# Questions at the Edge of a Strand: Mutations in a Minibinder

Target, an Exosome subunit from Pyrobaculum (the sequence may be one domain of it): MRCRYVEISVIIHATESLERVLEALRNFFGPLPIVVEVYEGHHGNPIYLATSYVEDCDGLLDKLCAAFSREVPASRGEGEGLYYLRLDKQALARGQVRAVDHDDVVRLKIRTKGDLCTG

Starting binder, a 66-residue minibinder: QNYDPMTLYVNKNLKASDSEEDEELMEKIEQMDEDDLLQFYKILSRRGLHRAARFVGIYLKKKLKQ

In silico complex, binder last:
Amino acid sequence: MRCRYVEISVIIHATESLERVLEALRNFFGPLPIVVEVYEGHHGNPIYLATSYVEDCDGLLDKLCAAFSREVPASRGEGEGLYYLRLDKQALARGQVRAVDHDDVVRLKIRTKGDLCTG
Amino acid sequence: QNYDPMTLYVNKNLKASDSEEDEELMEKIEQMDEDDLLQFYKILSRRGLHRAARFVGIYLKKKLKQ
């Protein structure tokens, strides 16, 4: 087993469809248990934080690697096998994975037993 | 609103004294099987949602003793 876990998180604003964002996550990541935390934002509008944690995740790594032609633009964290990836939230809602550097993202924290992508 | 069985809502008002929100959480988790409870327990624990994790943990232990 190459993949130890993937943490998935996304902040969803009141102006967005919570249901559509959750559907987008499940269309790409498969059936996910999702916890949605509801917070009050600075102006009283709700802010949602959707999170999931997946341990049987070799297939997900393979899917990510295929989507980025095996060159996943993930940042390395401290320690062995720790990677961070930010996916454009709006692209994912259209069924596309696109790595970005802005804040409107689905965040992945990936822990592996080696390289993120294998040959 | 119950969007689906794989989504669990936790709001900012989950306090020890807020029995209405506790009842909604418990109703949802009572219907979960062992695998779902374990998955949610791990998410809640990693998020530090200790009250919700405690409720799920109680039901998980109950299912494992059967």

Every structure here, and every verdict on binding, is computed by a structure prediction model scoring the interface; none is measured.

## D4->E with L49->R

We begin at two loop positions of the binder. D4 forms a salt bridge with the target's R26, and L49, just after helix 2, packs on the target's E37. The mutant lengthens the first side chain and gives the second a positive charge. Weaker or stronger: the binder with D4->E and L49->R?

Result: Weaker, by prediction, and by a wide margin. R49 does gain a salt bridge with E37, and the binder's R47 adds an H-bond to the target's Y39. But E4 has no steady contact with the target. Losing the charge pair at R26 may outweigh the new one at E37, though the two mutations are not tested apart.

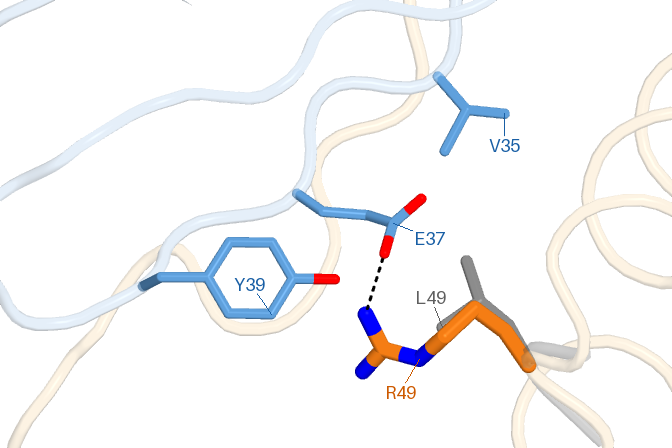
L49->R on the binder, old side chain in gray and new one in orange, with target residues V35, E37 and Y39 in blue. In every panel, a dashed line is a polar contact in that particular model; only those that persist from model to model count as bonds in the text.

## F40->H with R47->Y

Both positions lie on helix 2. F40 packs on the target's P33 and V35; R47 packs on T51 and forms a salt bridge with E37. We would like to know, if possible, whether the F40->H, R47->Y variant should be considered a downgrade from the running best.

Result: Yes, a large downgrade, as predicted. H40 keeps P33 and its side chain H-bonds to the backbone of I34, but the packing on V35 is gone. Y47 keeps T51 and H-bonds to the backbone of S52, yet tyrosine carries no charge to pair with E37. That missing charge, the more polar residue at 40, or both may explain the fall.

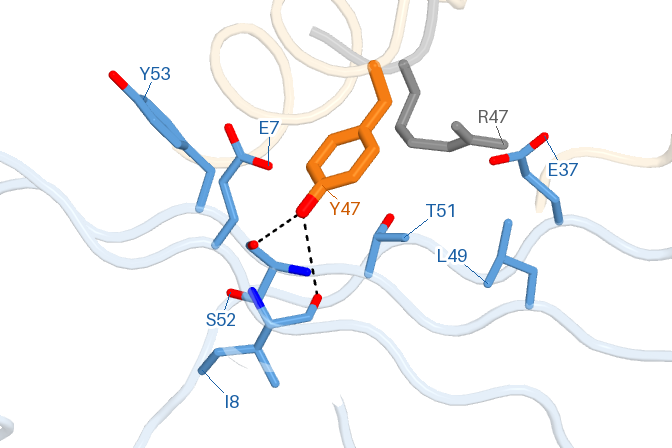
R47->Y on the binder, shown with target residues E7, I8, E37, L49, T51, S52 and Y53.

## N11->F with L49->I

N11, on strand 1, makes only slight contact with the target's V38. L49 packs on E37. One mutation introduces a large aromatic ring; the other swaps one hydrophobic residue for a close relative. Would this variant be a stronger or a weaker candidate for binding the target?

Result: Much weaker, it seems from the prediction. The mutant is not placed on the target with any confidence, so there are no new contacts to read. F11 is the larger change in size and polarity, which makes it the likelier source of trouble, but nothing here isolates it.

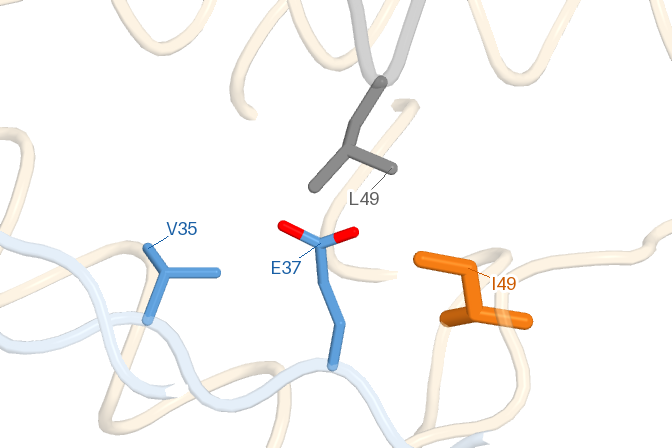
L49->I, with the variant laid onto the earlier design's pose, near target residues V35 and E37.

## V10->N with F40->W

V10 sits in strand 1, where its backbone H-bonds with the backbones of the target's V36 and V38. F40 packs on P33 and V35 from helix 2. Does the pair V10->N and F40->W make this binder stickier to the target?

Result: No, far less sticky in the prediction. Again no trustworthy placement emerges. Asparagine is polar where valine is hydrophobic, and tryptophan is bulkier than phenylalanine; either change could disturb the fit, and the trial cannot say which does.

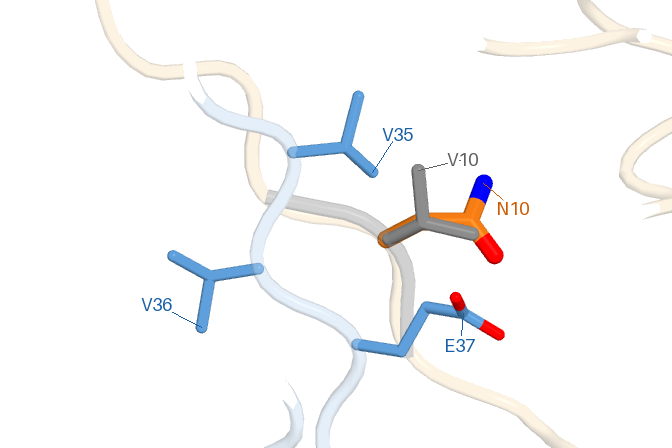
V10->N on the binder, shown with target residues V35, V36 and E37.

## V10->I with K12->M

Here is V10 again, with its backbone pairing to V36 and V38. Nearby, K12 in the loop after the strand shares a backbone H-bond with V38 and packs on the target's Y39. Both mutations lead to uncharged, hydrophobic side chains. Could they cost the binder some of its grip on the target?

Result: No, the predicted grip tightens, and this mutant becomes the running best. I10 keeps both backbone partners. M12 keeps its own and packs on E37 and V38 as well as Y39. A hydrophobic side chain at 12 probably suits this surface better than a charged one, although I10 may share the credit. Both mutations are carried forward.

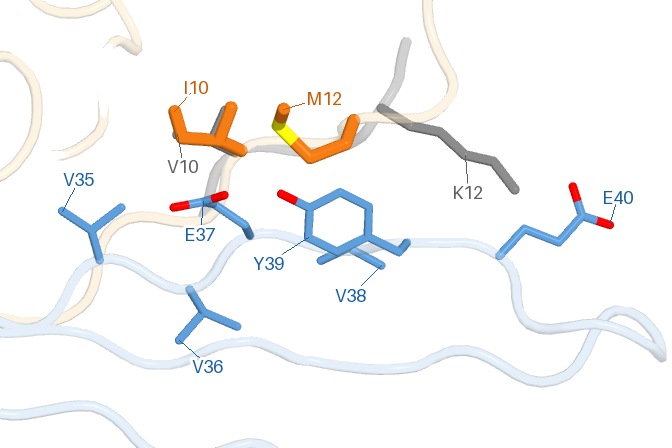
K12->M and V10->I on the binder, shown with target residues V35, V36, E37, V38, Y39 and E40.

## Q39->L with R47->Y

Q39, on helix 2, packs on the target's P33. R47 has its salt bridge with E37 and its packing on T51. Rate Q39->L with R47->Y: helps, hurts, or neutral?

Result: Hurts, and badly, according to the prediction. L39 still packs on P33. Y47 packs on S9 and T51, and its side chain H-bonds to the backbone of the target's I8, but the salt bridge with E37 is absent. Elsewhere the binder's Y9 loses L18, F40 loses I34 and L49 loses E37, while L8 gains V35. As with the earlier tyrosine at 47, an uncharged ring does not replace arginine's charge, which is a plausible part of the cost.

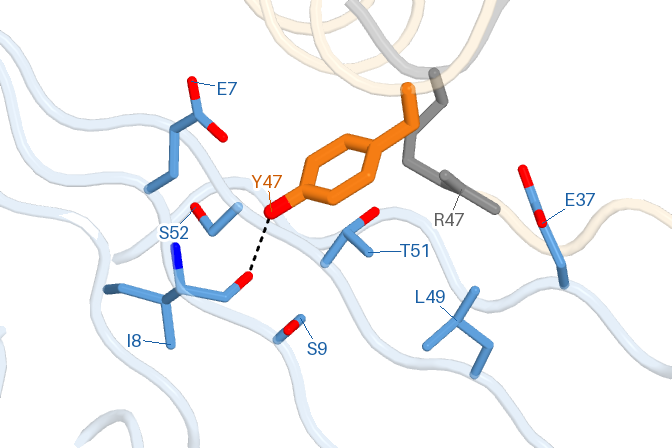
R47->Y on the binder, shown with target residues E7, I8, S9, E37, L49, T51 and S52.

## L25->I with K28->Q

Now we leave the interface. L25 and K28 lie on helix 1 of the binder, and neither has a steady contact with the target. Weaker or stronger: the binder with L25->I and K28->Q?

Result: Stronger, the prediction says, and the mutant becomes the running best. I25 and Q28 still touch nothing on the target. The one recorded change is at the binder's L8, which gains packing on V35. The contacts do not really explain the gain; an effect within the binder itself is possible but unproven. Both mutations are carried forward.

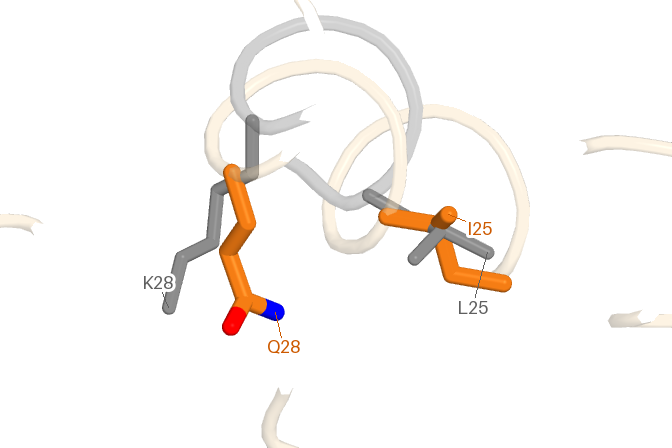
L25->I and K28->Q on the binder, with no target residue close enough to be drawn.

## L8->S with N11->G

L8, on strand 1, pairs backbone to backbone with the target's I34 and V36, and packs on V35. N11 makes slight contact with V38. Both mutations give smaller side chains. Should we consider this variant a downgrade from the running best?

Result: Yes, a severe downgrade in the prediction. S8 keeps the backbone link to I34 but loses V36 and the packing on V35. D4 loses its salt bridge with R26, and M6 loses its backbone H-bond to R26 and its packing on L32. Serine is too small and polar to stand in for leucine's hydrophobic bulk, which may be part of the reason; glycine at 11 may add to it.

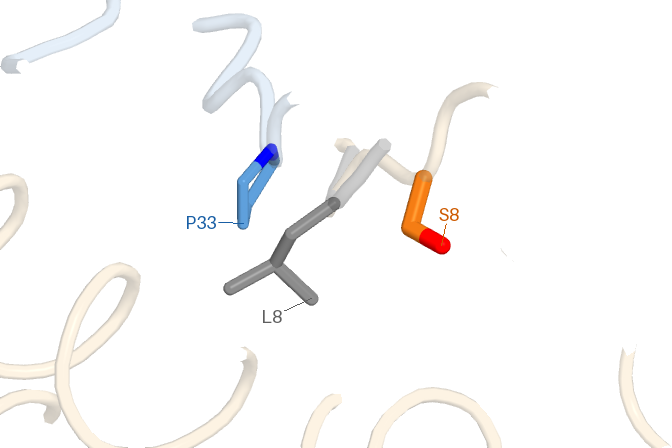
L8->S, with the old binder laid onto the new pose, near target residue P33.

## T7->W with R46->I

T7, on strand 1, H-bonds to the target's R26. R46, on helix 2, has a salt bridge with E7, an H-bond to Y5 and packing on Y53, though it also sits near the like-charged K109. Would the T7->W, R46->I variant be a stronger or a weaker candidate?

Result: Weaker, it seems from the prediction, clearly but not drastically. W7 packs on L22, E23 and I34, and I46 keeps Y53. In exchange, the H-bond and salt bridge of R46 vanish, and R26 loses its contacts with T7, D4 and M6. The added hydrophobic contact probably does not repay those polar losses.

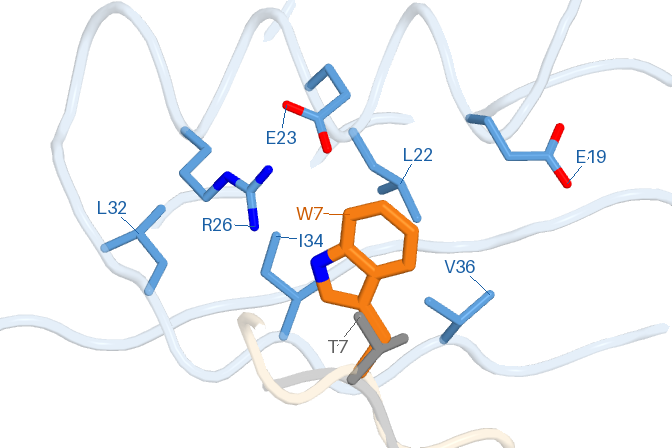
T7->W on the binder, shown with target residues E19, L22, E23, R26, L32, I34 and V36.

## I10->Q with L49->R

I10 pairs through its backbone with V36 and V38, and L49 packs on E37. Both mutations replace a hydrophobic side chain with a polar or charged one. Does this make the binder stickier to the target?

Result: No, much less sticky, as modelled. The mutant has no reliable placement on the target, so its contacts cannot be compared. Glutamine's polarity may be unwelcome at 10, much as asparagine's may be, but L49->R changes at the same time.

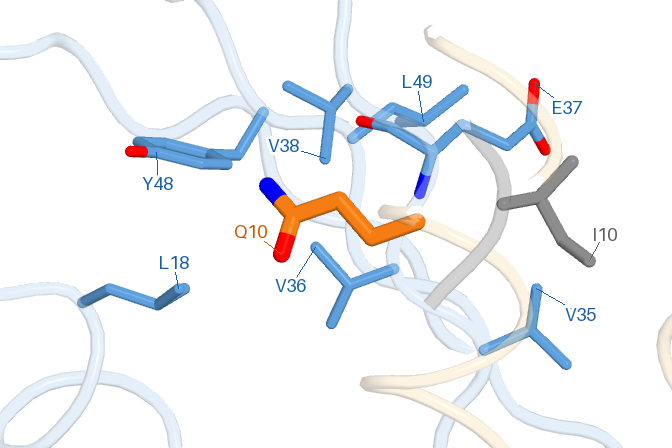
I10->Q, with the variant laid onto the earlier design's pose, near target residues L18, V35, V36, E37, V38, Y48 and L49.

## T7->L with L8->S

Side by side on strand 1, T7 H-bonds to R26, while L8 packs on V35 and pairs with the backbones of I34 and V36. The mutations put a hydrophobic residue at 7 and a polar one at 8. Could they cost the binder some of its grip?

Result: Yes, the predicted grip loosens greatly, to the point that no dependable complex is seen. L7 cannot make a side-chain H-bond to R26, and S8 lacks leucine's hydrophobic bulk. Either loss may matter, and the trial does not separate them.

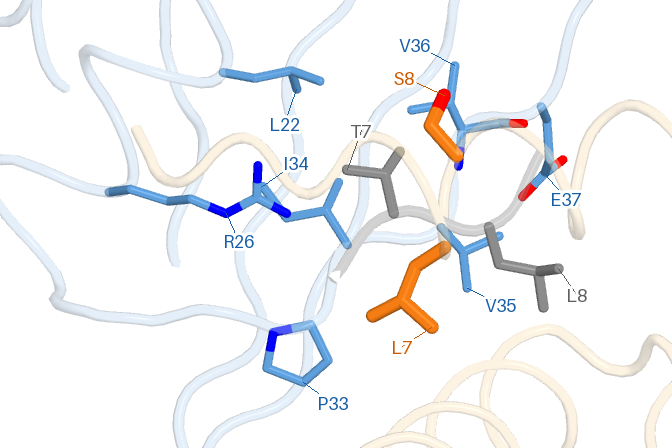
L8->S and T7->L, with the variant laid onto the earlier design's pose, near target residues L22, R26, P33, I34, V35, V36 and E37.

## I10->R with R47->K

I10 holds its place in the strand pairing with V36 and V38. R47 pairs with E37 and packs on T51. One mutation introduces a positive charge; the other keeps one, on a different side chain. Rate the pair: helps, hurts, or neutral?

Result: Hurts, heavily, in the prediction, and once more the binder is not placed with confidence. Since lysine preserves the charge at 47, the charge newly placed at 10 is a reasonable suspect. It remains only a suspect, because lysine may not replace arginine fully.

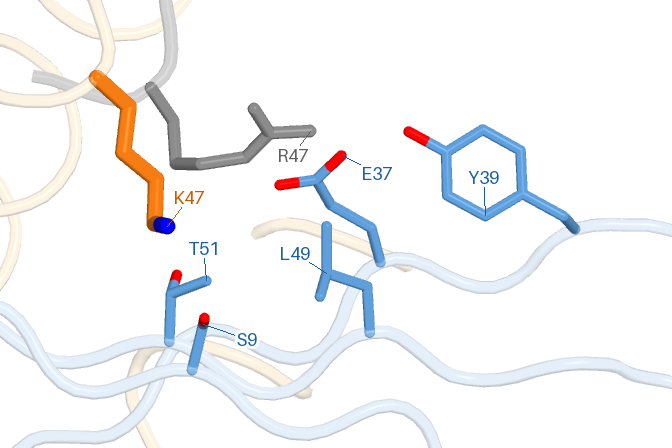
R47->K, with the variant laid onto the earlier design's pose, near target residues S9, E37, Y39, L49 and T51.

## N11->S with N13->V

N11 lightly touches V38. N13, in the loop after strand 1, does more: it packs on Y39 and E40, and its side chain H-bonds to the backbone of E40. Weaker or stronger: the binder with N11->S and N13->V?

Result: Weaker by far, on the prediction. The binder adopts a different pose, in which S11 only grazes the target's I11 and V13 has no steady contact. Valine's side chain cannot form the H-bond that asparagine makes, which may contribute, though S11 could too.

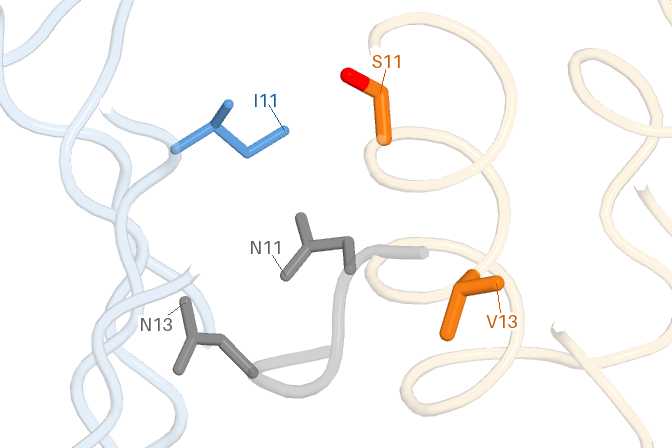
N13->V and N11->S, with the old binder laid onto the new pose, near target residue I11.

## R46->L with R47->I

These neighbors on helix 2 each hold a salt bridge, R46 with E7 and R47 with E37. R46 also H-bonds to Y5 and packs on Y53; R47 packs on T51. Both arginines become hydrophobic. Is this variant a downgrade from the running best?

Result: No, essentially a lateral move, by prediction, so the running best keeps both arginines. L46 packs on E7 and Y53, while I47 packs on V35, E37 and T51. The binder's I43 loses Y53. Hydrophobic packing seems to make up for the lost charge pairs, at least when both positions change together.

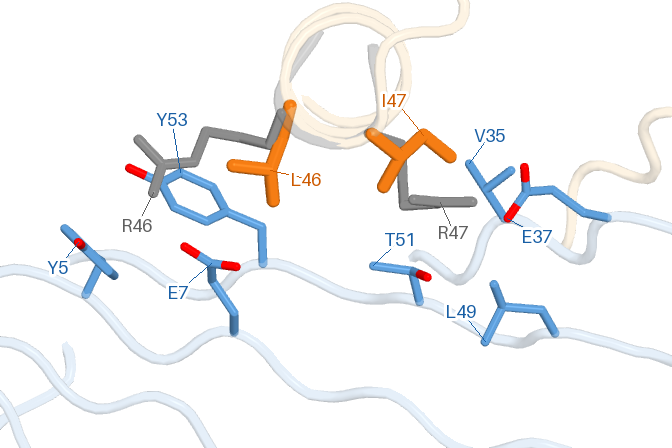
R46->L and R47->I on the binder, shown with target residues Y5, E7, V35, E37, L49, T51 and Y53.

## M6->W with L49->G

M6, in the loop before strand 1, packs on P31, L32 and P33, and its backbone H-bonds to R26 and to the backbone of I34. L49 packs on E37. Would the M6->W, L49->G variant be a stronger or a weaker candidate?

Result: Weaker, it seems, by a plain predicted margin. W6 keeps every one of those contacts, while G49 has none. R47 and H50 gain H-bonds to Y39 and E37, but Y9 loses L18, F40 loses I34 and R47 loses T51. Glycine has no side chain to pack on E37, a likely part of the cost; the bulk of W6 may also play a role.

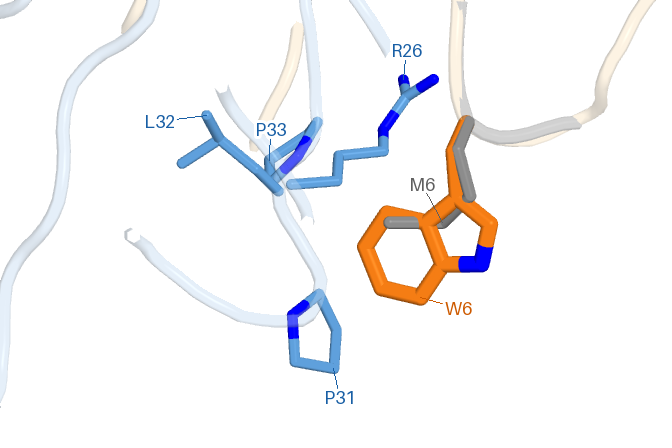
M6->W on the binder, shown with target residues R26, P31, L32 and P33.

## L8->K with Y9->D

L8 packs on V35 and pairs with I34 and V36. Its neighbor Y9 packs on L18 and V36. Both mutations bring charge to strand 1. Does the mutant become stickier to the target?

Result: No, far less sticky, the prediction indicates. The pose shifts: K8 pairs by backbone with L32, and D9 forms a salt bridge with R26, while D4 loses its own. Charged side chains are poor substitutes for hydrophobic packing against L18, V35 and V36, which probably explains some of the drop.

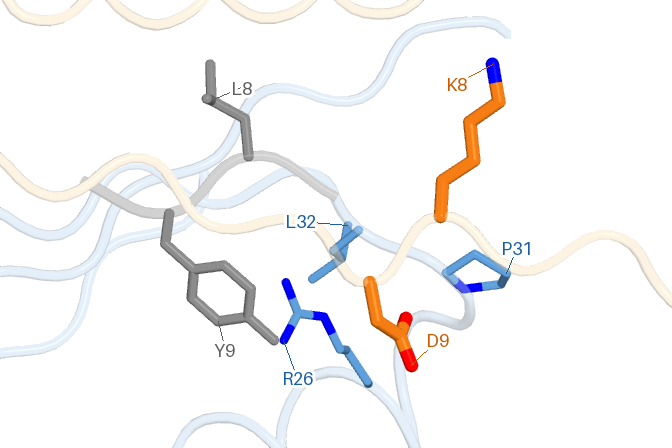
Y9->D and L8->K, with the old binder laid onto the new pose, near target residues R26, P31 and L32.

## I10->W with R47->S

I10 pairs by backbone with V36 and V38; R47 has its salt bridge with E37 and its packing on T51. One side chain grows, the other shrinks. Could this cost the binder some of its grip on the target?

Result: Yes, the predicted grip loosens greatly. W10 keeps both backbone partners, and S47 H-bonds to T51. Serine, short and uncharged, cannot maintain the salt bridge with E37, a likely contributor; the bulk of tryptophan at 10 may be another.

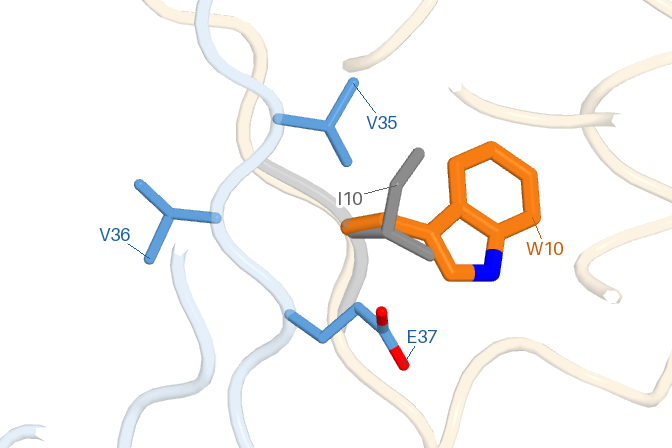
I10->W on the binder, shown with target residues V35, V36 and E37.

## The best design overall

The best design carries V10->I, K12->M, L25->I and K28->Q, and is predicted to bind better than the starting binder. Whether it binds in reality is unknown.

Final binder: QNYDPMTLYINMNLKASDSEEDEEIMEQIEQMDEDDLLQFYKILSRRGLHRAARFVGIYLKKKLKQ

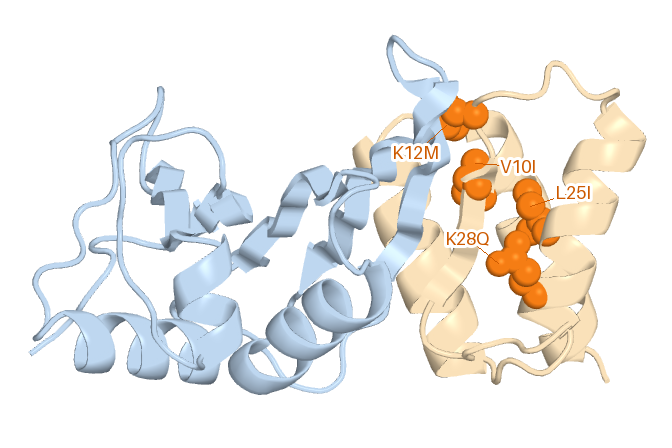
The whole final complex, target in pale blue and binder in pale orange, with the side chains that differ from the start as orange spheres.

## What this target wants from a binder

The predictions favor a strand laid along the target's I34 to V38, with helix 2 beside it. Within that strand, keep L8 and Y9 for hydrophobic packing, and a modest hydrophobic residue at 10: isoleucine belongs to the best design, whereas N, Q, R and W all appear in much weaker mutants. At 12, methionine looks better than lysine, with some credit possibly due to I10.

Around R26, keep D4, M6 and T7; every mutant that changes one of them falls. N13 suits the backbone of E40. On helix 2, F40 suits P33 and V35, and R46 and R47 suit E7 and E37. Those two arginines can become leucine and isoleucine together at little predicted cost, but tyrosine, lysine or serine at 47 comes only with large losses. Leucine at 49 is the safest choice seen.

Avoid polar or charged side chains at 8 and 10, and do not assume that one new salt bridge or a bigger ring repays lost contacts. Most of these lessons rest on paired mutations, so each single position deserves its own test.